Recognition of a bacterial multi-ubiquitin domain-containing protein by an antibody Fv

The target sequence, taken from a bacterial multi-ubiquitin domain-containing protein, was: MTSRDADKGFDIIVNGTNHSVPNDEVSFDQVVDIAYPSGGRGPLITYTVDFYNGAGRPPEGKLTKDQKAKIKDGTVFNVTRTDRS

The starting antibody Fv was: VH: DVQLQESGPSLVKPSQTLSLTCSVTGDSVSSTYWSWIRKFPGNRLEYMGFVYNSGSAEYNPSLKSRISITRDTSKNQYYLDLNSVTTEDTATYYCANALLRYWGQGTLVTVSA VL: DIVLTQSPATLSVTPGNSVSLSCRASQSIGNSLHWYQQKSHESPRLLIKYASTRMSGIPSRFSGSGSGTDFTLSINSVETEDFGMYFCQQSKTKIQTFGGGTKLEIK

Backbone model:
């Protein structure tokens, strides 16, 4: 059993596109990979993740590298990539 | 529960701007994305665009620069403006949430001289 | 631009019989395909999300299948309340698109 419904994921929105994820929480790295699948990592690359309409408390805020966000259908993530190279 | 309701004129003359309001209850226009969709005579549906929770918007390229989608967080409303309309813009206009799960009732707008 | 082609345009069916509605995408959309029902004078109603996940409250006679470019909505033992328009819709892109629709009508 990997979701609340045998075939149901959680429907989230990342940078304006809709995505289904299997668990009721997402990590910083999962969201970054959804938003920028070829974005890469490095010392000159910074990702900022803001979320809204989450399932936790508070329901909105910033998601930091070591955190996970509780999600529900309609949770929004805005991911910004900054490359200083 | 989220509820959406379209309002605006039912008749617009060619070359004018079609302006519609979506009033949202049960959710905040600043918490998620909000869409406009239209259905032409003959049952063809067209996704027109959406406004981000930040207030910026994305538009269907078929509408080019004729379309503007905006919001007013203090009124909990978002808006459609479609410039330079022709009779081909006659349609039923719907507002809907980002996941297209909650829809307004739709409002028929006729463009006629 | 992702084009969704629905076929047939019209299905005439006697209640109690089963039908299948087709939606084909011009390029792969994974499972980002959704099915809506729209009856006269009503707003679209989401039936199936992500190709095969039936929404809460939708009768079990509705089911969806497919992935990539070829998708099917099946209705087992059509009931009189099922008549109306059916649309597929893709959410792979920011500007989503709908198929042309299939009209399900009584034979």
């Amino acid at each position: 059993m990997t979701s609340r419904d045998a075939d149901k994921g959680f429907d989230i929105i990342v940078n304006g596109t809709n995505h289904s994820v299997p668990n009721d929480e997402v990590s910083f790295d999962q969201v970054v990979d959804i938003a920028y699948p070829s974005g890469g990592r490095g010392p000159l690359i910074t990702y900022t993740v803001d979320f809204y309409n989450g399932a936790g408390r508070p329901p909105e805020g910033k998601l930091t590298k070591d955190q996970k966000a509780k999600i529900k259908d309609g949770t929004v993530f805005n991911v910004t990539r900054t490359d200083r190279s | 529960d989220v509820q959406l309701q379209e309002s605006g004129p039912s008749l617009v003359k060619p070359s004018q701007t079609l302006s519609l309001t979506c009033s949202v209850t049960g959710d905040s226009v600043s918490s998620t994305y909000w869409s406009w969709i239209r259905k032409f005579p003959g049952n063809r549906l067209e996704y027109m665009g959406f406004v981000y929770n930040s207030g910026s918007a994305e538009y269907n390229p078929s509408l080019k620069s004729r379309i503007s989608i905006t919001r007013d967080t203090s009124k909990n409303q978002y808006y459609l403006d479609l410039n330079s309309v022709t009779t081909e813009d006659t349609a039923t206009y719907y507002c809907a949430n980002a996941l297209l799960r909650y829809w307004g009732q739709g409002t028929l707008v006729t463009v006629s001289a | 631009d992702i084009v969704l082609t629905q076929s047939p345009a019209t299905l005439s069916v006697t209640p109690g019989n089963s039908v299948s509605l087709s939606c084909r995408a011009s390029q792969s959309i994974g499972n980002s395909l959704h099915w809506y029902q729209q009856k006269s004078h009503e707003s679209p109603r989401l039936l199936i999300k992500y190709a095969s996940t039936r929404m809460s409250g939708i009768p079990s006679r509705f089911s969806g299948s497919g992935s990539g470019t070829d998708f099917t909505l099946s209705i087992n033992s059509v009931e009189t309340e099922d008549f109306g328009m059916y649309f597929c819709q893709q959410s792979k892109t920011k500007i989503q698109t709908f198929g042309g629709g299939t009209k399900l009508e009584i034979k």

The site lay mostly on strands of the target, where hydrophobic I13 and V76 sat among polar N18, S20 and N78, with G16 in an adjoining loop. Target D11 and D73 supplied negative charge, while target Y52, N53 and E60 lay toward the heavy chain. Numbering is sequential along each chain. All structures and effects on binding described here came from computational prediction, not from experiment. Each mutant was built on the best design so far, the incumbent, and compared with it.

Light-chain K94L, in CDR-L3, was predicted to be strongly deleterious. The lysine had rested against target G16 and T17, and with leucine the complex could not be modelled reliably. A branched hydrocarbon may have been a poor substitute for a long, flexible, charged side chain beside this polar loop.

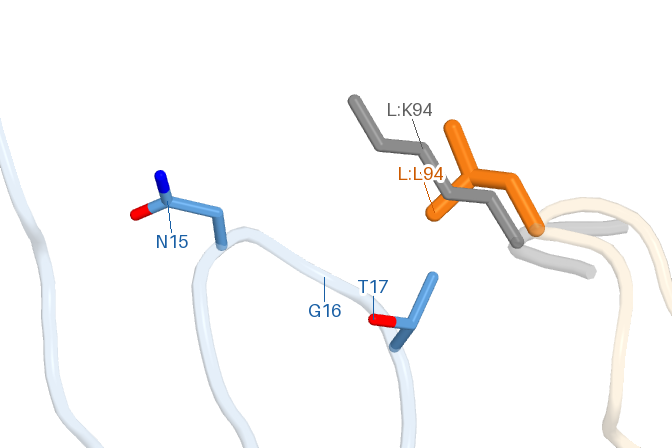
Light-chain K94L is overlaid on the earlier pose near target N15, G16 and T17, with the old side chain gray, the new one orange and target residues blue. In every panel, a dashed line is a polar contact in that particular model; the text follows the consensus of the predictions, so the two can differ.

Heavy-chain Y52R + R101E with light-chain Q96I ranked far lower than the starting design. Heavy-chain R101, in CDR-H3, had formed a salt bridge with target D73, whereas the other two residues had only grazed the target. No dependable pose emerged. Placing a carboxylate opposite an aspartate was the most plausible cause, although the mutations were not separated.

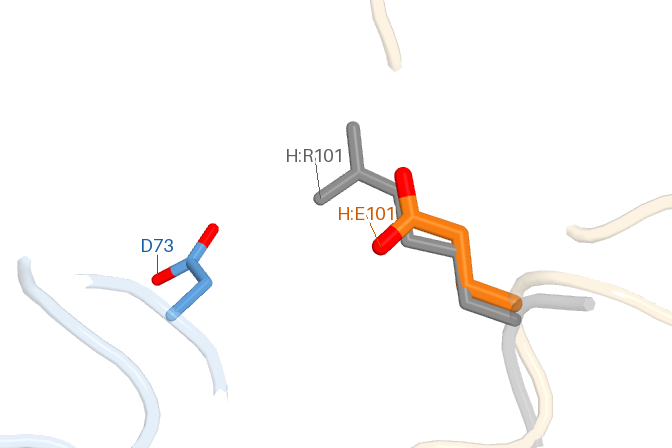
Heavy-chain R101E is shown with target D73.

Heavy-chain S31K + Y33R, both in CDR-H1, was expected to be a much weaker binder. The serine had made only slight contact, but the tyrosine had covered target I13, G16 and V76 and hydrogen-bonded to the G16 backbone and to N78. The mutant could not be placed with confidence. Arginine may have suited that largely nonpolar patch poorly, though the lysine could also have contributed.

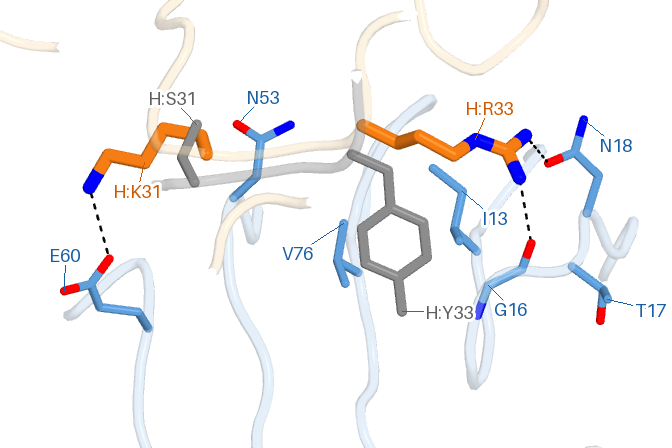
Heavy-chain S31K + Y33R is shown with target I13, G16, N53, E60 and V76.

With heavy-chain T32Q + light-chain R54W, predicted affinity rose, and this mutant became the incumbent. In CDR-H1, the threonine had skimmed target I13, G74 and V76, while the longer glutamine lay against target N53. In CDR-L2, the arginine had found no lasting partner, while tryptophan packed against target R4. Exchanging a like charge for an aromatic face beside an arginine made chemical sense, but either mutation could have supplied the gain.

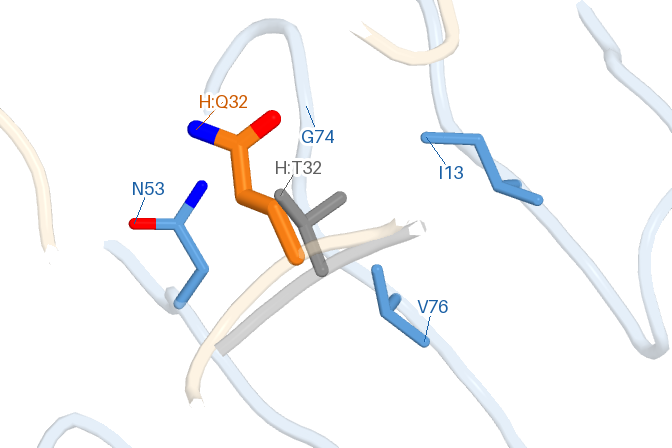
Heavy-chain T32Q is shown with target I13, N53, G74 and V76.

Heavy-chain S31R + light-chain W54R underperformed the new incumbent in silico. Heavy-chain R31 gained a salt bridge with target E60, but the light-chain reversion gave up the packing on target R4 for a glancing contact with D5. The new ion pair, if it helped at all, apparently did not make up for losing the tryptophan.

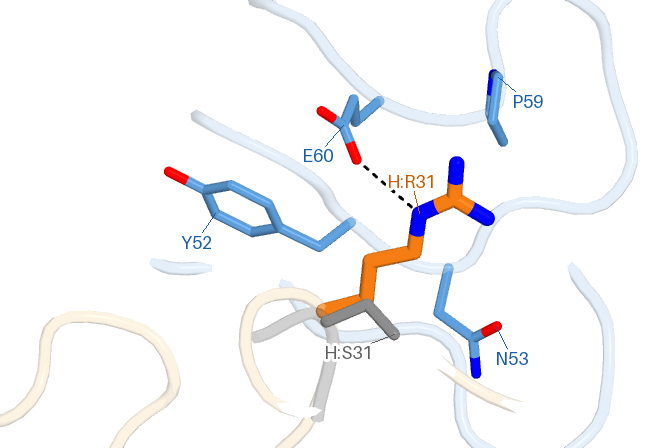
Heavy-chain S31R is shown with target Y52, N53, P59 and E60.

Predicted affinity fell sharply for heavy-chain D27G + N53D with light-chain S56G. In CDR-H2, the new aspartate kept the asparagine's packing on target Y52 and added a hydrogen bond to target N78, and the backbone of light-chain P59 gained one to target R4. Neither glycine engaged the target, and only a faint contact between heavy-chain D27 and target N53 was lost. The contacts did not explain the decline.

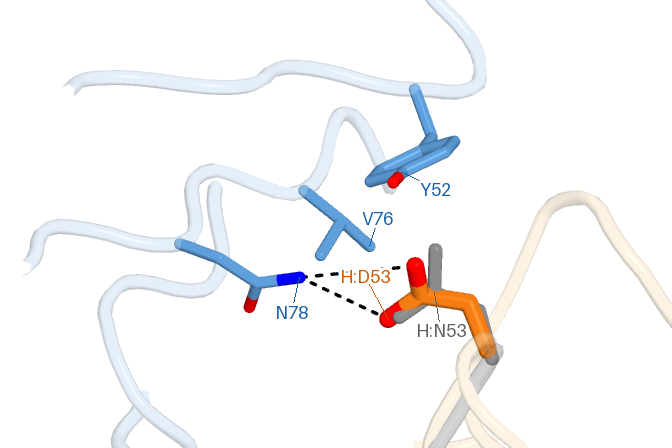
Heavy-chain N53D is shown with target Y52, V76 and N78.

Light-chain K49S, a framework mutation, ranked far below the incumbent. The lysine had both packed against target D11 and formed a salt bridge with it, while the short, neutral serine scarcely reached it. This single change suggested that pairing with the target's acidic patch mattered greatly, even from outside the CDRs.

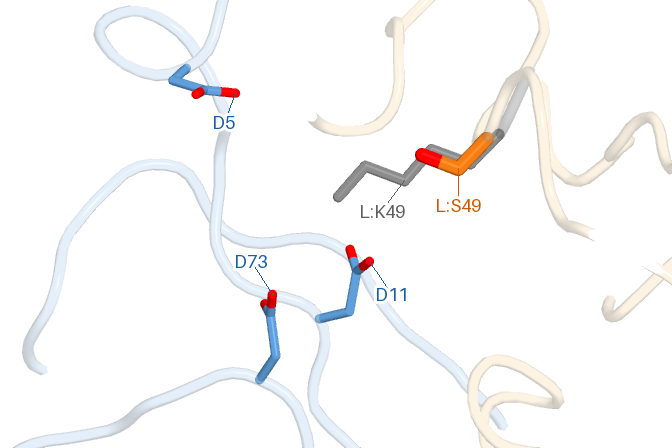
Light-chain K49S is shown with target D5, D11 and D73.

Heavy-chain L99S, in CDR-H3, was predicted to be highly deleterious. The leucine had nestled among target D11, I13, N18 and D73, and the serine mutant had no reliable binding mode. Although most of those neighbours were polar, the position seemed to need nonpolar bulk to cover the isoleucine and fill the space between them.

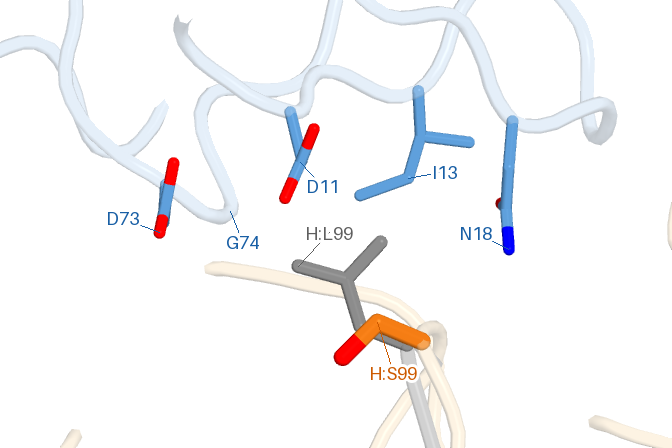
Heavy-chain L99S is overlaid on the earlier pose among target D11, I13, N18, D73 and G74.

Light-chain K94H was expected to bind far more weakly. The lysine had lain against target G16 in the incumbent, and histidine, like leucine before it, left the pose uncertain. Polarity alone therefore seemed insufficient. Both replacements lacked the reach, flexibility and dependable charge of lysine, any of which may have mattered.

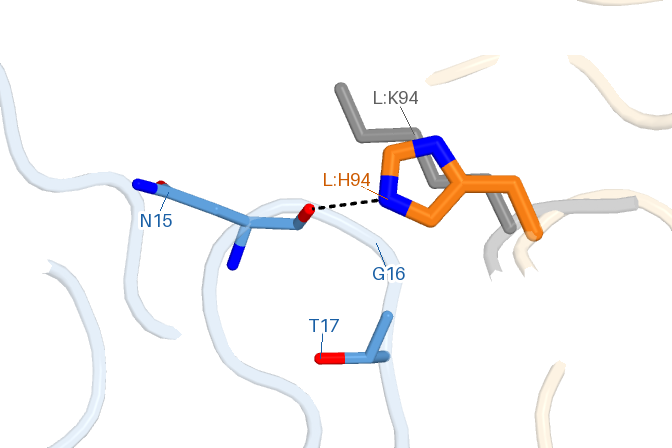
Light-chain K94H is shown with target N15, G16 and T17.

Heavy-chain S31A + Y33F with light-chain Y50I underperformed by a wide margin in silico. Phenylalanine lacked the hydroxyl with which heavy-chain Y33 had bonded to target N78, isoleucine removed the CDR-L2 ring that had rested on target S20, and alanine replaced a marginally engaged serine. With three changes and no trustworthy model of the complex, the loss could not be assigned to any one of them.

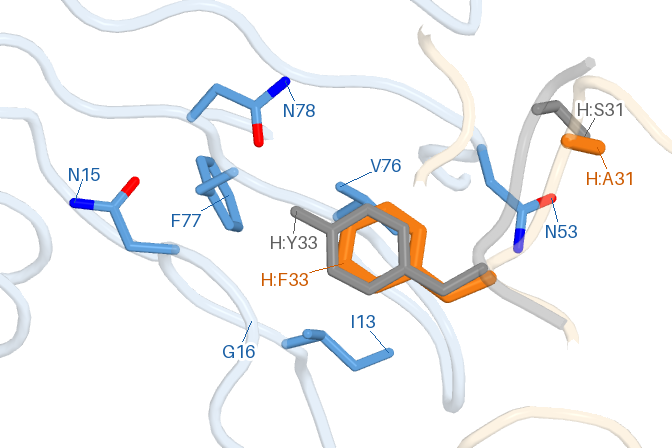
Heavy-chain S31A + Y33F is overlaid on the earlier pose near target I13, G16, N53, V76 and N78.

Light-chain Y50T alone ranked far lower than the incumbent. Where tyrosine had packed against target S20, threonine merely brushed S20 and D11, and an added salt bridge from light-chain K49 to target D73 did not compensate. The broad ring probably offered a surface that small, branched side chains could not, which would also fit the preceding isoleucine mutant.

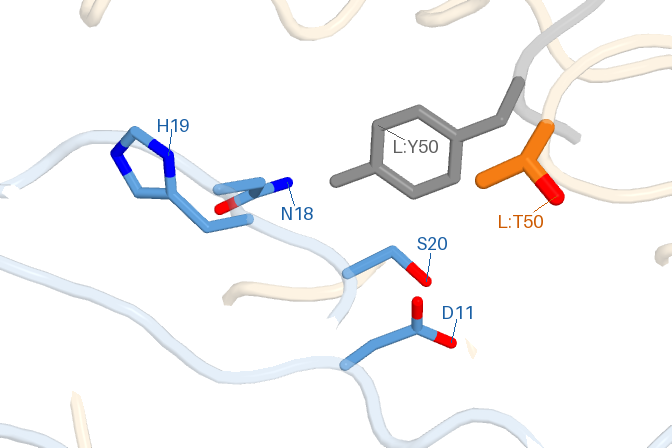
Light-chain Y50T is shown with target D11, N18, H19 and S20.

Heavy-chain S31Q was predicted to be beneficial and was carried forward. Serine had only grazed target Y52, N53 and V76, whereas glutamine hydrogen-bonded to the target's N53 backbone and to E60, although neighbouring heavy-chain Q32 lost its packing on that asparagine. The gain belonged to this mutation alone, probably because a longer side chain ending in an amide reached partners that serine could not.

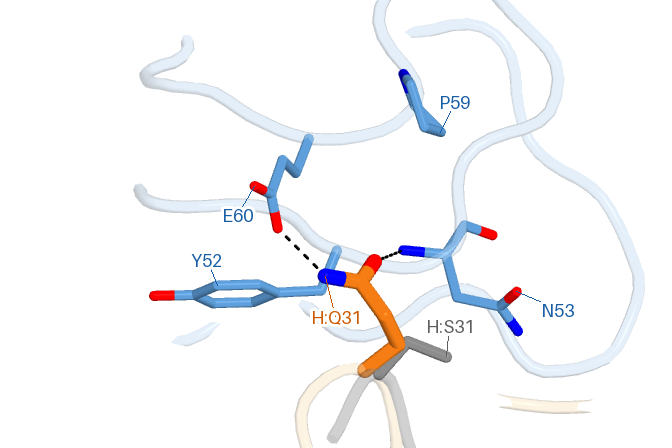
Heavy-chain S31Q is shown with target Y52, N53, P59 and E60.

Heavy-chain Q32T + Y52R with light-chain G30S lowered predicted affinity relative to that incumbent. Threonine preserved the hydrogen bond that heavy-chain Q32 now made to the target G74 backbone, and light-chain position 30, in CDR-L1, had no stable contact either way. In CDR-H2, arginine lost the tyrosine's slight contact with target N15 and G16, and adjacent heavy-chain N53 lost a hydrogen bond it had been making to target N78. Disturbance of that loop was the likeliest explanation.

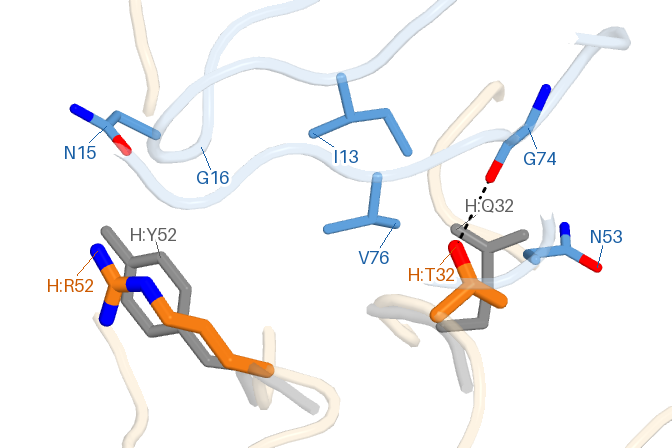
Heavy-chain Q32T + Y52R is shown with target I13, N15, G16, N53, G74 and V76.

Heavy-chain Q32T + Y33E with light-chain G30S outperformed the incumbent in silico and replaced it. Threonine again held the target G74 backbone, and the serine remained unengaged. Glutamate gave up the tyrosine's bond to target N78 and only skimmed I13, G16 and V76. Elsewhere, heavy-chain Y52 settled onto target G16, and the heavy-chain A98 backbone bonded to target N18. Against this, heavy-chain L99 lost its packing on target I13, light-chain S91 its packing on target N18, and light-chain Y50 a bond to the target H19 backbone. Comparison with the preceding mutant favored heavy-chain Y33E over Y52R on the same background, but it did not isolate the glutamate's effect, and the mixed contact changes gave no clear reason for the gain.

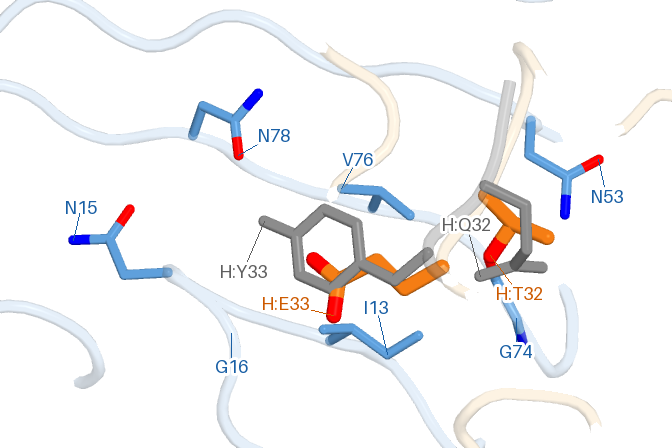
Heavy-chain Q32T + Y33E is shown with target I13, G16, G74, V76 and N78.

Heavy-chain Q31S + light-chain W54R, a double reversion, was expected to be a weaker binder. Serine forfeited the glutamine's hydrogen bonds to target N53 and E60. The tryptophan, by now resting on target S3, gave way to an arginine in loose contact with target R4 and D7. The result agreed with the earlier predicted benefit of glutamine, while leaving the tryptophan's own share unresolved.

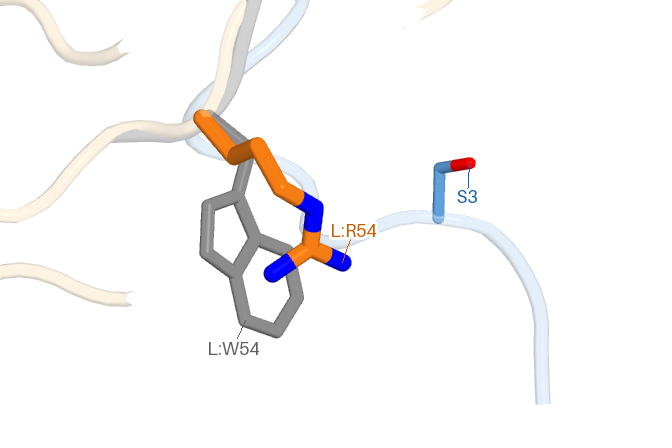
Light-chain W54R is shown with target S3.

The best design overall carried heavy-chain S31Q + Y33E and light-chain G30S + R54W, with heavy-chain position 32 back at threonine. It ranked far higher than the starting Fv, and its interface was modelled with confidence. Its sequence was: VH: DVQLQESGPSLVKPSQTLSLTCSVTGDSVSQTEWSWIRKFPGNRLEYMGFVYNSGSAEYNPSLKSRISITRDTSKNQYYLDLNSVTTEDTATYYCANALLRYWGQGTLVTVSA VL: DIVLTQSPATLSVTPGNSVSLSCRASQSISNSLHWYQQKSHESPRLLIKYASTWMSGIPSRFSGSGSGTDFTLSINSVETEDFGMYFCQQSKTKIQTFGGGTKLEIK

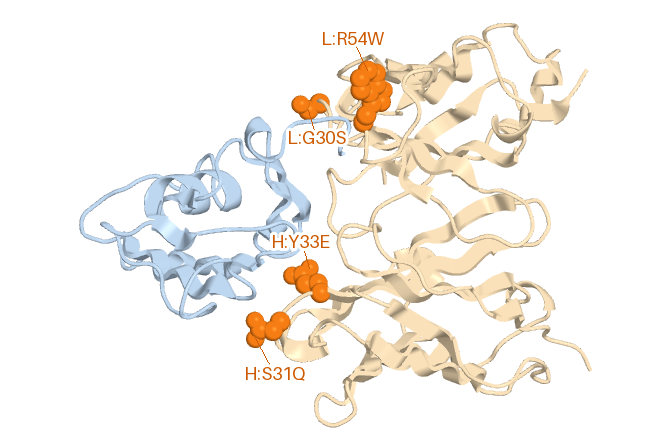
The whole final complex is shown with the target pale blue, the antibody pale orange and the side chains that differ from the start as orange spheres.

Taken together, the predictions favored positive charge opposite target D11 and D73, supplied by light-chain K49 and heavy-chain R101, with the nonpolar bulk of heavy-chain L99 against the same patch. They favored an aromatic ring at light-chain position 50 over target S20, lysine at light-chain position 94, and a long, neutral hydrogen-bonding side chain at heavy-chain position 31 to reach target N53 and E60. Tryptophan at light-chain position 54, against the target's N-terminal segment, and heavy-chain Y52 and N53, against target G16 and N78 respectively, were supported only by combined mutations, as was heavy-chain R101. Heavy-chain position 33 did not require a ring, since the best design carried glutamate there.

The changes to avoid, by these predictions, were small polar replacements for light-chain K49, light-chain Y50 or heavy-chain L99, and leucine or histidine in place of light-chain K94. Less certainly, they included charge reversal at heavy-chain R101 and added positive charge away from target D11 and D73: every mutant that introduced arginine at heavy-chain position 31, 33 or 52, or restored it at light-chain position 54, ranked lower.